# Tuning a minibinder against a peroxiredoxin

The starting design was a 76-residue helical minibinder, modelled with its first two helices resting against surface loops of a thioredoxin-dependent peroxiredoxin. Every structure and binding effect described here came from computer prediction, not from measurement at the bench.

Target sequence: MGSSPQLGSTAPDFTLPGGALDGDTFERRDYTLSAARGRAVVLAFYPGDNTAVCTKQLCSYSSGMETFEGLDAQVWGISPQDVDSHESFARTHNLRMPLLADTGRELARTFGVAAPGIGVRRAVFLIDAEGVLRWKHVALLGATFQSLDTLAGHLSGIQTP

Starting binder: SEEEEELRIEVAELVRYARAQARKYAGMGNSPEAQEFLRFIFKQVRELAERGLPEEELRRLTELALEAKREVFANQ

This is the structural model for those sequences.
């Protein structure tokens, strides 16, 4: 079981398959963290597609997508379900952020967000434009999620002028 | 404060998680699954301590982790 990355360190790189709704098309591609340099990335780990708390969380972020864009940031949702499940989830709830498939839970272990007996924990990692981890929140059971306002506040604090 | 509230929630979640999982691993001793669970629990207690838990709460979580260990090694 890996340790959660430390604040101020470069976040572990990765490539995962995923997709995002663009208009009526679910655009599938690989997502590589190091390819996102130049903009902040919020990694939002969540336990599963179409569950109540996960749906409320991601709907909130998707409805606030303009706020993230105004802060020169993007949000990537990450869960163990495959890309087909992510497409269905995105279409059902009109989710516009990339949804990445960590089907083997390897990334969850690398980021220290896996837990024995319960799988993937709800977690958010704010990674700046240079790939440095600036803030994180890792829940254990995840009955609540980090609000859009909380994420926006932290992103404003790391925005490069 | 919001940070104090979040820490309190995390403590409560750890207690619930630890008690539920310890029962699942009761008597399993050195099995890989039970050992992974114990390493995880002690790691979580350590990480919460680094965030500035009150001493009383840290003592409570440490005792919870030791109780989980005793349960895992019950009848060993």
């Amino acid at each position: 079981m890996g340790s959660s990355p430390q604040l101020g360190s470069t976040a572990p790189d990765f490539t995962l398959p995923g997709g995002a709704l663009d208009g009526d098309t679910f655009e599938r591609r690989d997502y590589t963290l190091s390819a996102a340099r130049g903009r902040a990335v919020v990694l939002a780990f969540y336990p599963g597609d179409n569950t109540a708390v996960c749906t409320k969380q991601l709907c909130s972020y998707s409805s606030g997508m303009e706020t993230f864009e105004g802060l020169d940031a993007q949000v990537w949702g990450i869960s163990p379900q495959d890309v087909d499940s992510h497409e269905s989830f995105a279409r059902t709830h009109n989710l516009r952020m990339p949804l990445l498939a960590d089907t083997g839970r390897e990334l969850a272990r690398t980021f220290g967000v896996a837990a024995p007996g319960i799988g993937v924990r709800r977690a958010v990692f704010l990674i700046d434009a240079e790939g440095v981890l600036r803030w994180k929140h890792v829940a254990l059971l995840g009955a609540t999620f980090q609000s859009l306002d909380t994420l926006a506040g932290h992103l404003s604090g790391i925005q490069t002028p | 404060s919001e940070e104090e509230e979040e820490l309190r929630i995390e403590v409560a979640e750890l207690v619930r998680y630890a008690r539920a999982q310890a029962r699942k691993y009761a008597g399993m001793g050195n099995s890989p699954e039970a050992q992974e669970f114990l390493r995880f629990i002690f790691k979580q207690v350590r990480e919460l301590a680094e965030r500035g838990l009150p001493e009383e709460e840290l003592r409570r979580l440490t005792e919870l982790a030791l109780e989980a260990k005793r349960e895992v090694f019950a009848n060993q």

On helix 1, the binder's E13 hydrogen-bonded to the backbone of target L140, L141 and G142, while its neighbour L14 leaned on L140. Binder Y17 spanned two target loops, touching P116, I118, L140 and L141 and hydrogen-bonding to the P116 backbone. From helix 2, E36 met target P116, and F40 lay against target A115, P116, R121 and L140.

Each mutant was built from, and compared with, the best design up to that point, called the current lead.

## 1. K43→R

The predicted verdict on K43→R was neutral for binding. On binder helix 2, K43 had no lasting contact with the target, whereas arginine reached the backbone of target M1 and formed a hydrogen bond. A bond to a chain end, which is often mobile, may have been worth little. The change was not kept.

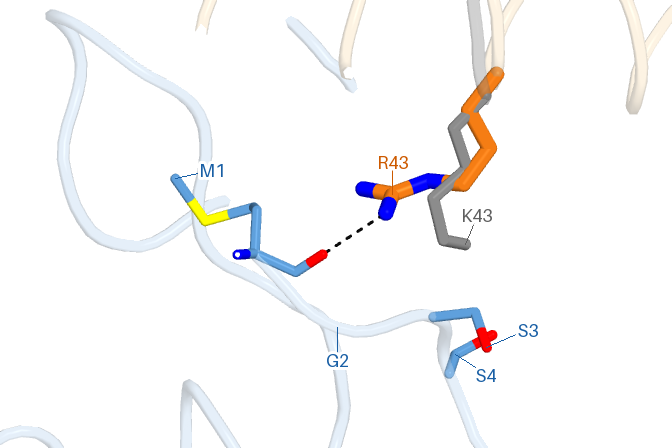
K43→R near target M1, G2, S3 and S4, with the old side chain in gray, the new one in orange and target residues in blue. These views use one predicted model apiece and draw its polar contacts as dashes; the text counts only contacts that most of the models share.

## 2. E13→F

The model suggested that E13→F lowered affinity. Glutamate had held the backbone of target L140 to G142, and with phenylalanine the binder could not be placed reliably. An aromatic ring cannot replace a carboxylate as a partner for backbone NH groups, which was a plausible cause. E13 stayed.

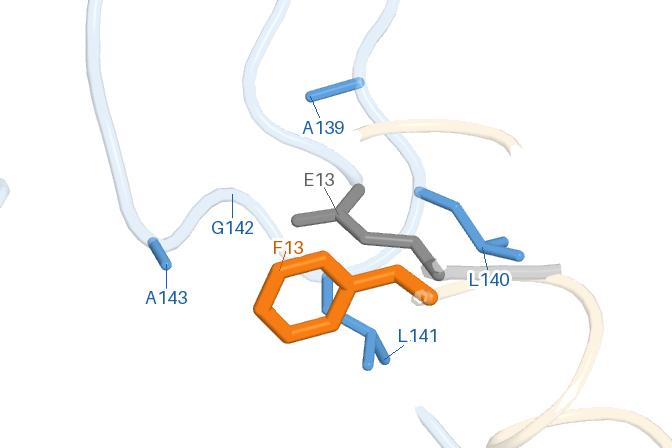
E13→F laid onto the earlier design's pose, beside target A139 to A143.

## 3. Q21→K

Against the current lead, Q21→K was predicted to bind worse. Q21, on binder helix 1, had only grazed target P116, G117 and I118, yet the lysine mutant had no dependable binding position. A charge may have been unwelcome beside this nonpolar stretch, and the change was dropped.

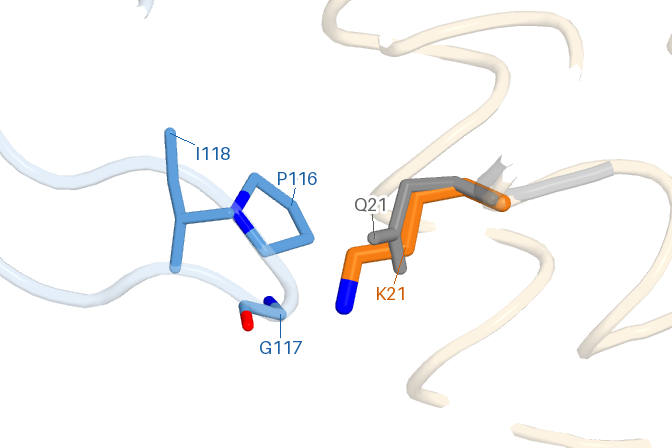
Q21→K laid onto the earlier design's pose, beside target P116, G117 and I118.

## 4. E13→R

Predicted engagement of the target waned with E13→R. Where glutamate had bonded to the target's L140 loop, arginine left the binder's placement uncertain. Its side chain donates hydrogen bonds, so, like phenylalanine, it probably could not fill glutamate's role as an acceptor. The starting design remained the current lead.

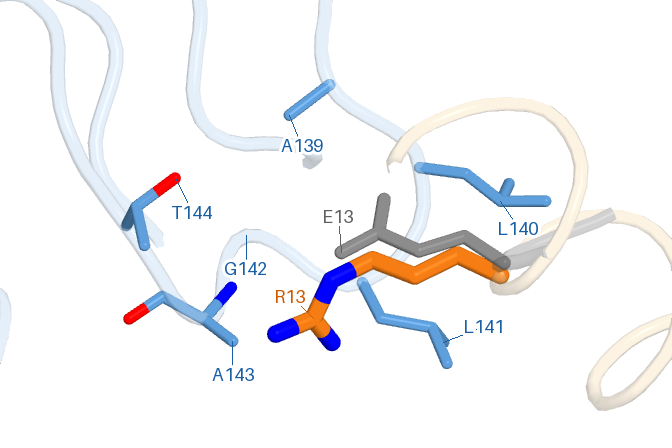
E13→R laid onto the earlier design's pose, beside target A139 to T144.

## 5. K24→Q

The computed effect of K24→Q on binding was neutral. K24, farther along binder helix 1, had just brushed target G117, and glutamate found no persistent partner. Little seemed to depend on this edge of the interface, and lysine was retained.

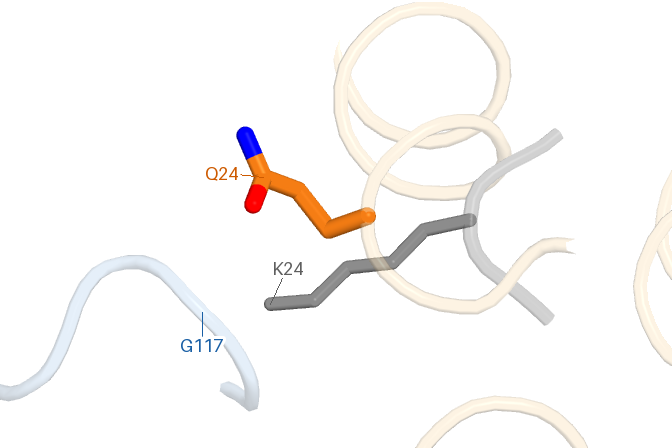
K24→Q near target G117.

## 6. Q21→L

With Q21→L in place, the binder was predicted to engage the target far better than the current lead did. The local difference was small: glutamine had skimmed target P116, G117 and I118, and leucine skimmed P116 and G117.

More happened elsewhere on helix 1. Binder E6 and I9 came to rest on target T144, and binder E10 on target A139. Meanwhile E13 gave up its hydrogen bonds to the target's L140 and L141 backbone, and Y17 lost touch with L140. A nonpolar side chain may have suited the P116 loop better than glutamine or lysine and let the helix settle differently, though leucine's light contacts alone did not explain so large a gain. This mutant became the current lead.

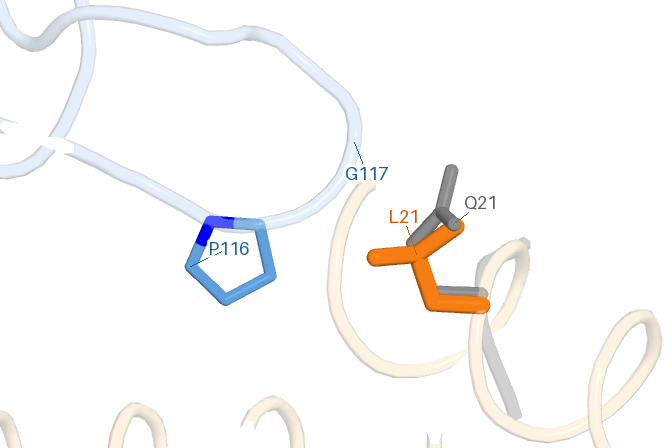
Q21→L beside target P116 and G117, with the old binder laid onto the new pose.

## 7. E10→L + Y17→I

The pair E10→L + Y17→I was predicted to be strongly destabilizing for binding. Binder E10 had touched target A139, L140 and T144 and hydrogen-bonded to T144. Binder Y17 had bonded to the target's P116 backbone while contacting P116, I118 and L141.

The mutant gave no trustworthy arrangement of the complex. Both changes removed hydrogen-bonding groups from helix 1, but their shares of the loss could not be separated. Neither was kept.

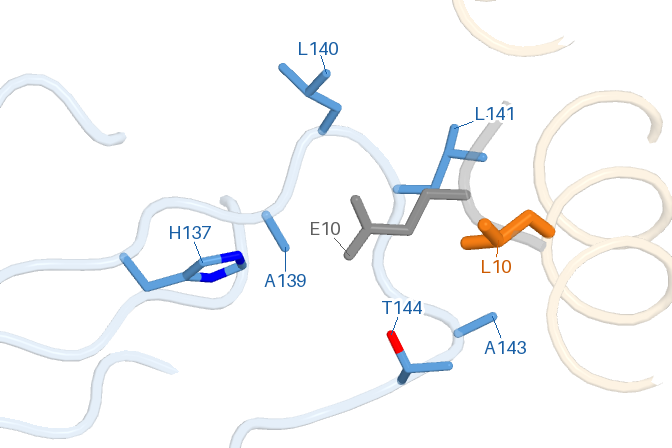
E10→L beside target H137, A139, L140, L141, A143 and T144.

## 8. Q44→L

The model suggested that Q44→L raised affinity. On binder helix 2, glutamine had hydrogen-bonded to target R121. Leucine instead nestled against target L140 and L141, while binder E10 lost its contact with target A139. Covering those leucines probably paid more than the polar bond had, since water competes for hydrogen bonds at a protein's surface. The change was carried forward.

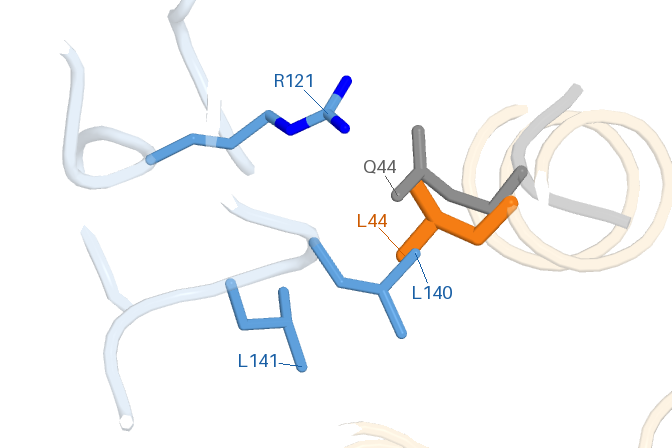
Q44→L beside target R121, L140 and L141.

## 9. K43→M + V45→I

Compared with the current lead, K43→M + V45→I was judged better in predicted binding. On helix 2, the binder's K43 had by now come close to target R121, placing like charges together. Methionine removed that charge and lay against target M1.

Neither valine nor isoleucine at binder position 45 made lasting contact with the target. Relief of repulsion and new packing at 43 were thus the likelier explanation, consistent with the lack of gain from arginine, but neither change was tested alone. Both entered the current lead.

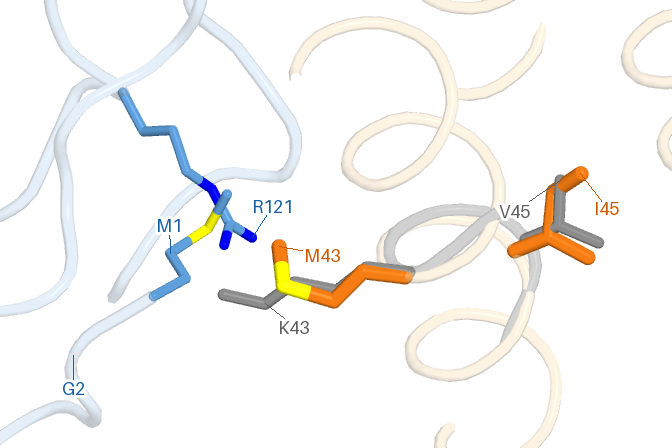
K43→M + V45→I, with target M1, G2 and R121.

## 10. L14→W

Modelled engagement of the target was essentially unchanged by L14→W. Tryptophan on binder helix 1 rested on target L140 as leucine had, while binder M43 lost contact with target M1. The larger side chain found no additional partner and was not adopted.

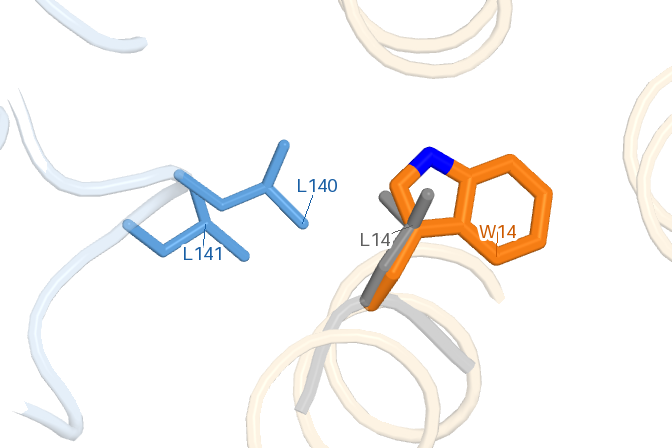
L14→W beside target L140 and L141.

## 11. F37→G + L44→M

The predicted effect of F37→G + L44→M was highly unfavorable for binding. Direct contacts at these helix 2 positions hardly differed: glycine, like phenylalanine, was at the fringe of target P116, and methionine kept leucine's contacts with target L140 and L141. On helix 1, however, L14 came away from target L140, and L21 from target P116 and G117.

Glycine favors helices poorly, and removing a ring can leave a cavity, so the binder may have lost internal support. A cost from methionine could not be excluded. Both changes were discarded.

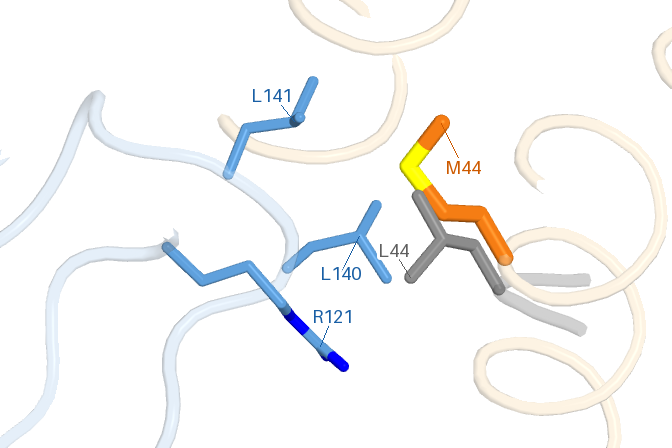
L44→M beside target R121, L140 and L141.

## 12. E47→W

According to the model, E47→W left affinity far lower than before. On binder helix 2, E47 had formed a salt bridge with target R121, which tryptophan traded for contact with target L140.

Helix 1 contacts shifted too. Binder E10 moved its backbone hydrogen bonding from target L140 to L141 and G142, and binder E13 lost its hold on G142. The added nonpolar contact apparently could not offset the missing charge pair and this rearrangement, so E47 stayed.

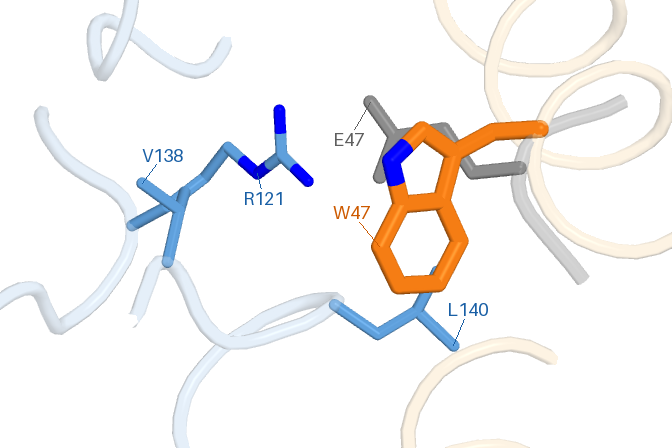
E47→W beside target R121, V138 and L140.

## 13. L14→F

Set against the current lead, L14→F was about equivalent in predicted binding. Leucine had sat against target L140, while phenylalanine only brushed L140 and L141. Together with the tryptophan result, this suggested that binder position 14 tolerated aromatic bulk without profiting from it. Leucine was retained.

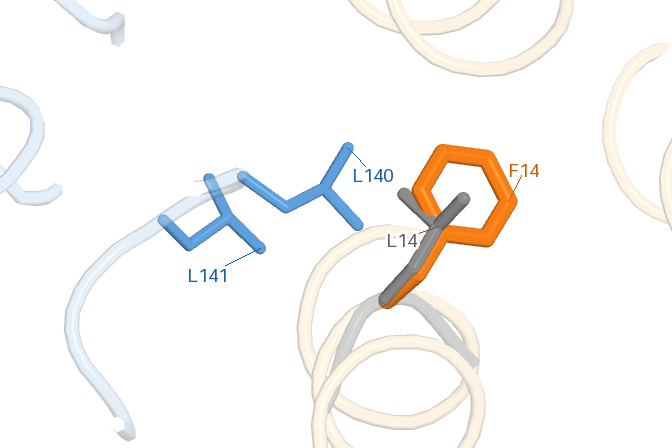
L14→F beside target L140 and L141.

## 14. L66→Y

Predicted engagement held steady with L66→Y. This position lay on binder helix 3, where neither side chain kept any contact with the target, so a neutral result was unsurprising. The current lead stood.

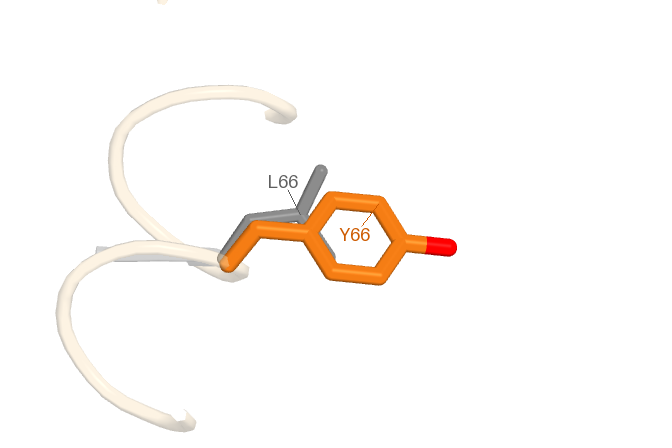
L66→Y, with no target residue close enough to be drawn.

## 15. E47→Y

The computed effect of E47→Y on binding was strongly unfavorable. Like tryptophan, tyrosine gave up the salt bridge to target R121 and leaned on target L140. Binder E10 again switched its hydrogen bonding to the target's L141 and G142 backbone, and binder E13 again let go of G142. The same pattern from different rings suggested a need for the negative charge, a poor fit for bulk, or both. The change was rejected.

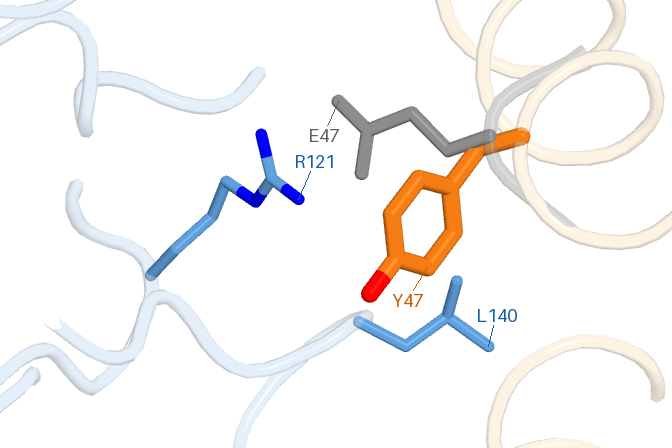
E47→Y beside target R121 and L140.

## 16. E13→V

With E13→V in place, predicted binding was far worse than for the current lead. Binder E13 had lain along target L141, G142 and A143, hydrogen-bonding to the backbone of G142 and A143. Valine kept only the L141 contact.

Binder E10 gained a hydrogen bond to the target's L141 backbone, and binder L14 gained contact with L141, but these did not compensate. As with phenylalanine and arginine, the likely problem was the loss of an acceptor for the loop's backbone. Glutamate was kept.

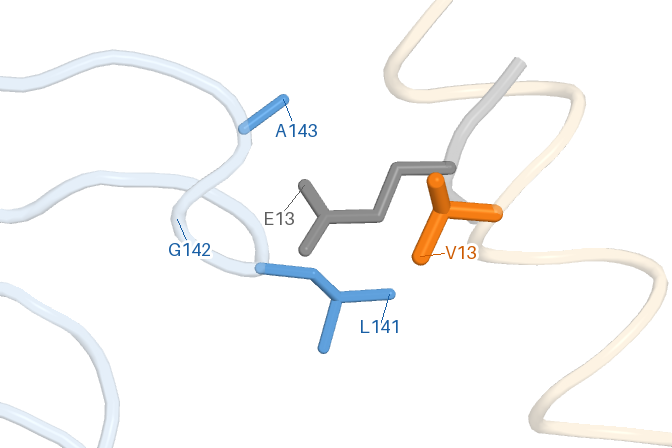
E13→V beside target L141, G142 and A143.

## 17. Y17→A

The predicted verdict on Y17→A was severely destabilizing for binding. The binder's tyrosine had covered target P116, I118 and L141 and hydrogen-bonded to the P116 backbone. Alanine scarcely reached I118 and L141, and binder L21 also slipped off target P116. This single change showed that Y17 mattered in its own right, probably by bridging the loops, though it did not separate the ring's contribution from the hydroxyl's. Tyrosine stayed.

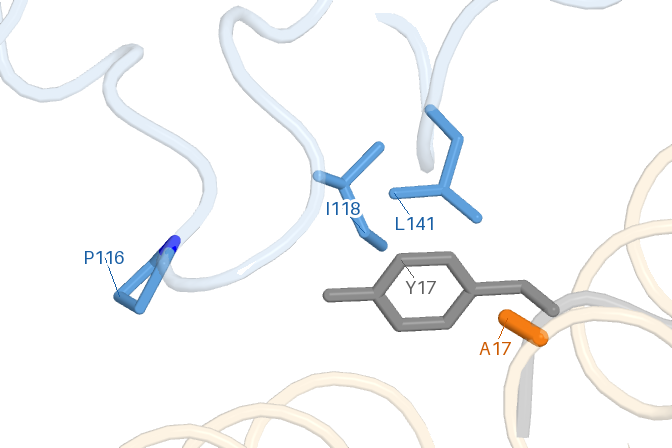
Y17→A beside target P116, I118 and L141.

## The final design

The best design was mutant 9, carrying Q21→L + K43→M + Q44→L + V45→I. It was predicted to bind far better than the start, and its interface was modelled with confidence.

Final binder: SEEEEELRIEVAELVRYARALARKYAGMGNSPEAQEFLRFIFMLIRELAERGLPEEELRRLTELALEAKREVFANQ

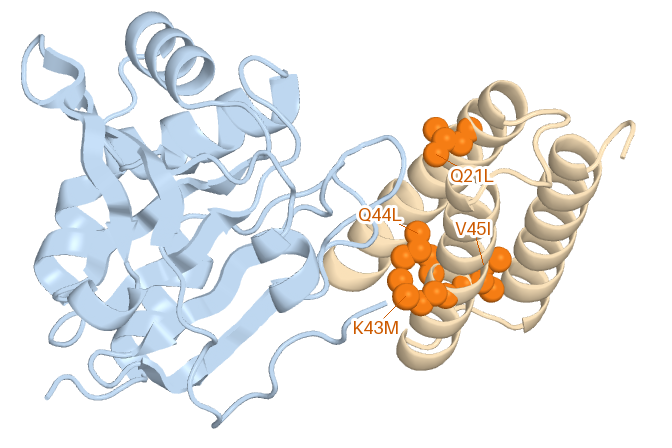
The whole final complex, with the target in pale blue, the binder in pale orange and side chains that differ from the start as orange spheres.

## What this target wants from a binder

The predictions favored nonpolar cover for the target's P116 and L140 loops, secured by well-placed polar groups. On binder helix 1, that meant glutamate at 13 to accept backbone hydrogen bonds, tyrosine at 17 to span the loops, and leucine at 21 beside target P116 and G117. Position 14 accepted leucine, phenylalanine or tryptophan about equally.

On helix 2, they favored leucine at 44 against target L140 and L141, and glutamate at 47 opposite target R121. Methionine at 43 was favored in company with isoleucine at 45. Binder E6, I9, E10, E36, F40 and L48 also lined the final interface, but none was changed on its own.

The predictions argued against replacing E13 with a nonpolar or positive side chain, shrinking Y17, putting lysine at 21, or trading E47 for an aromatic ring. Glycine at 37 was suspect too, although it was tried only alongside L44→M. Added hydrophobicity was favored where it faced nonpolar target surface and left the binder's E13 and E47 anchors in place.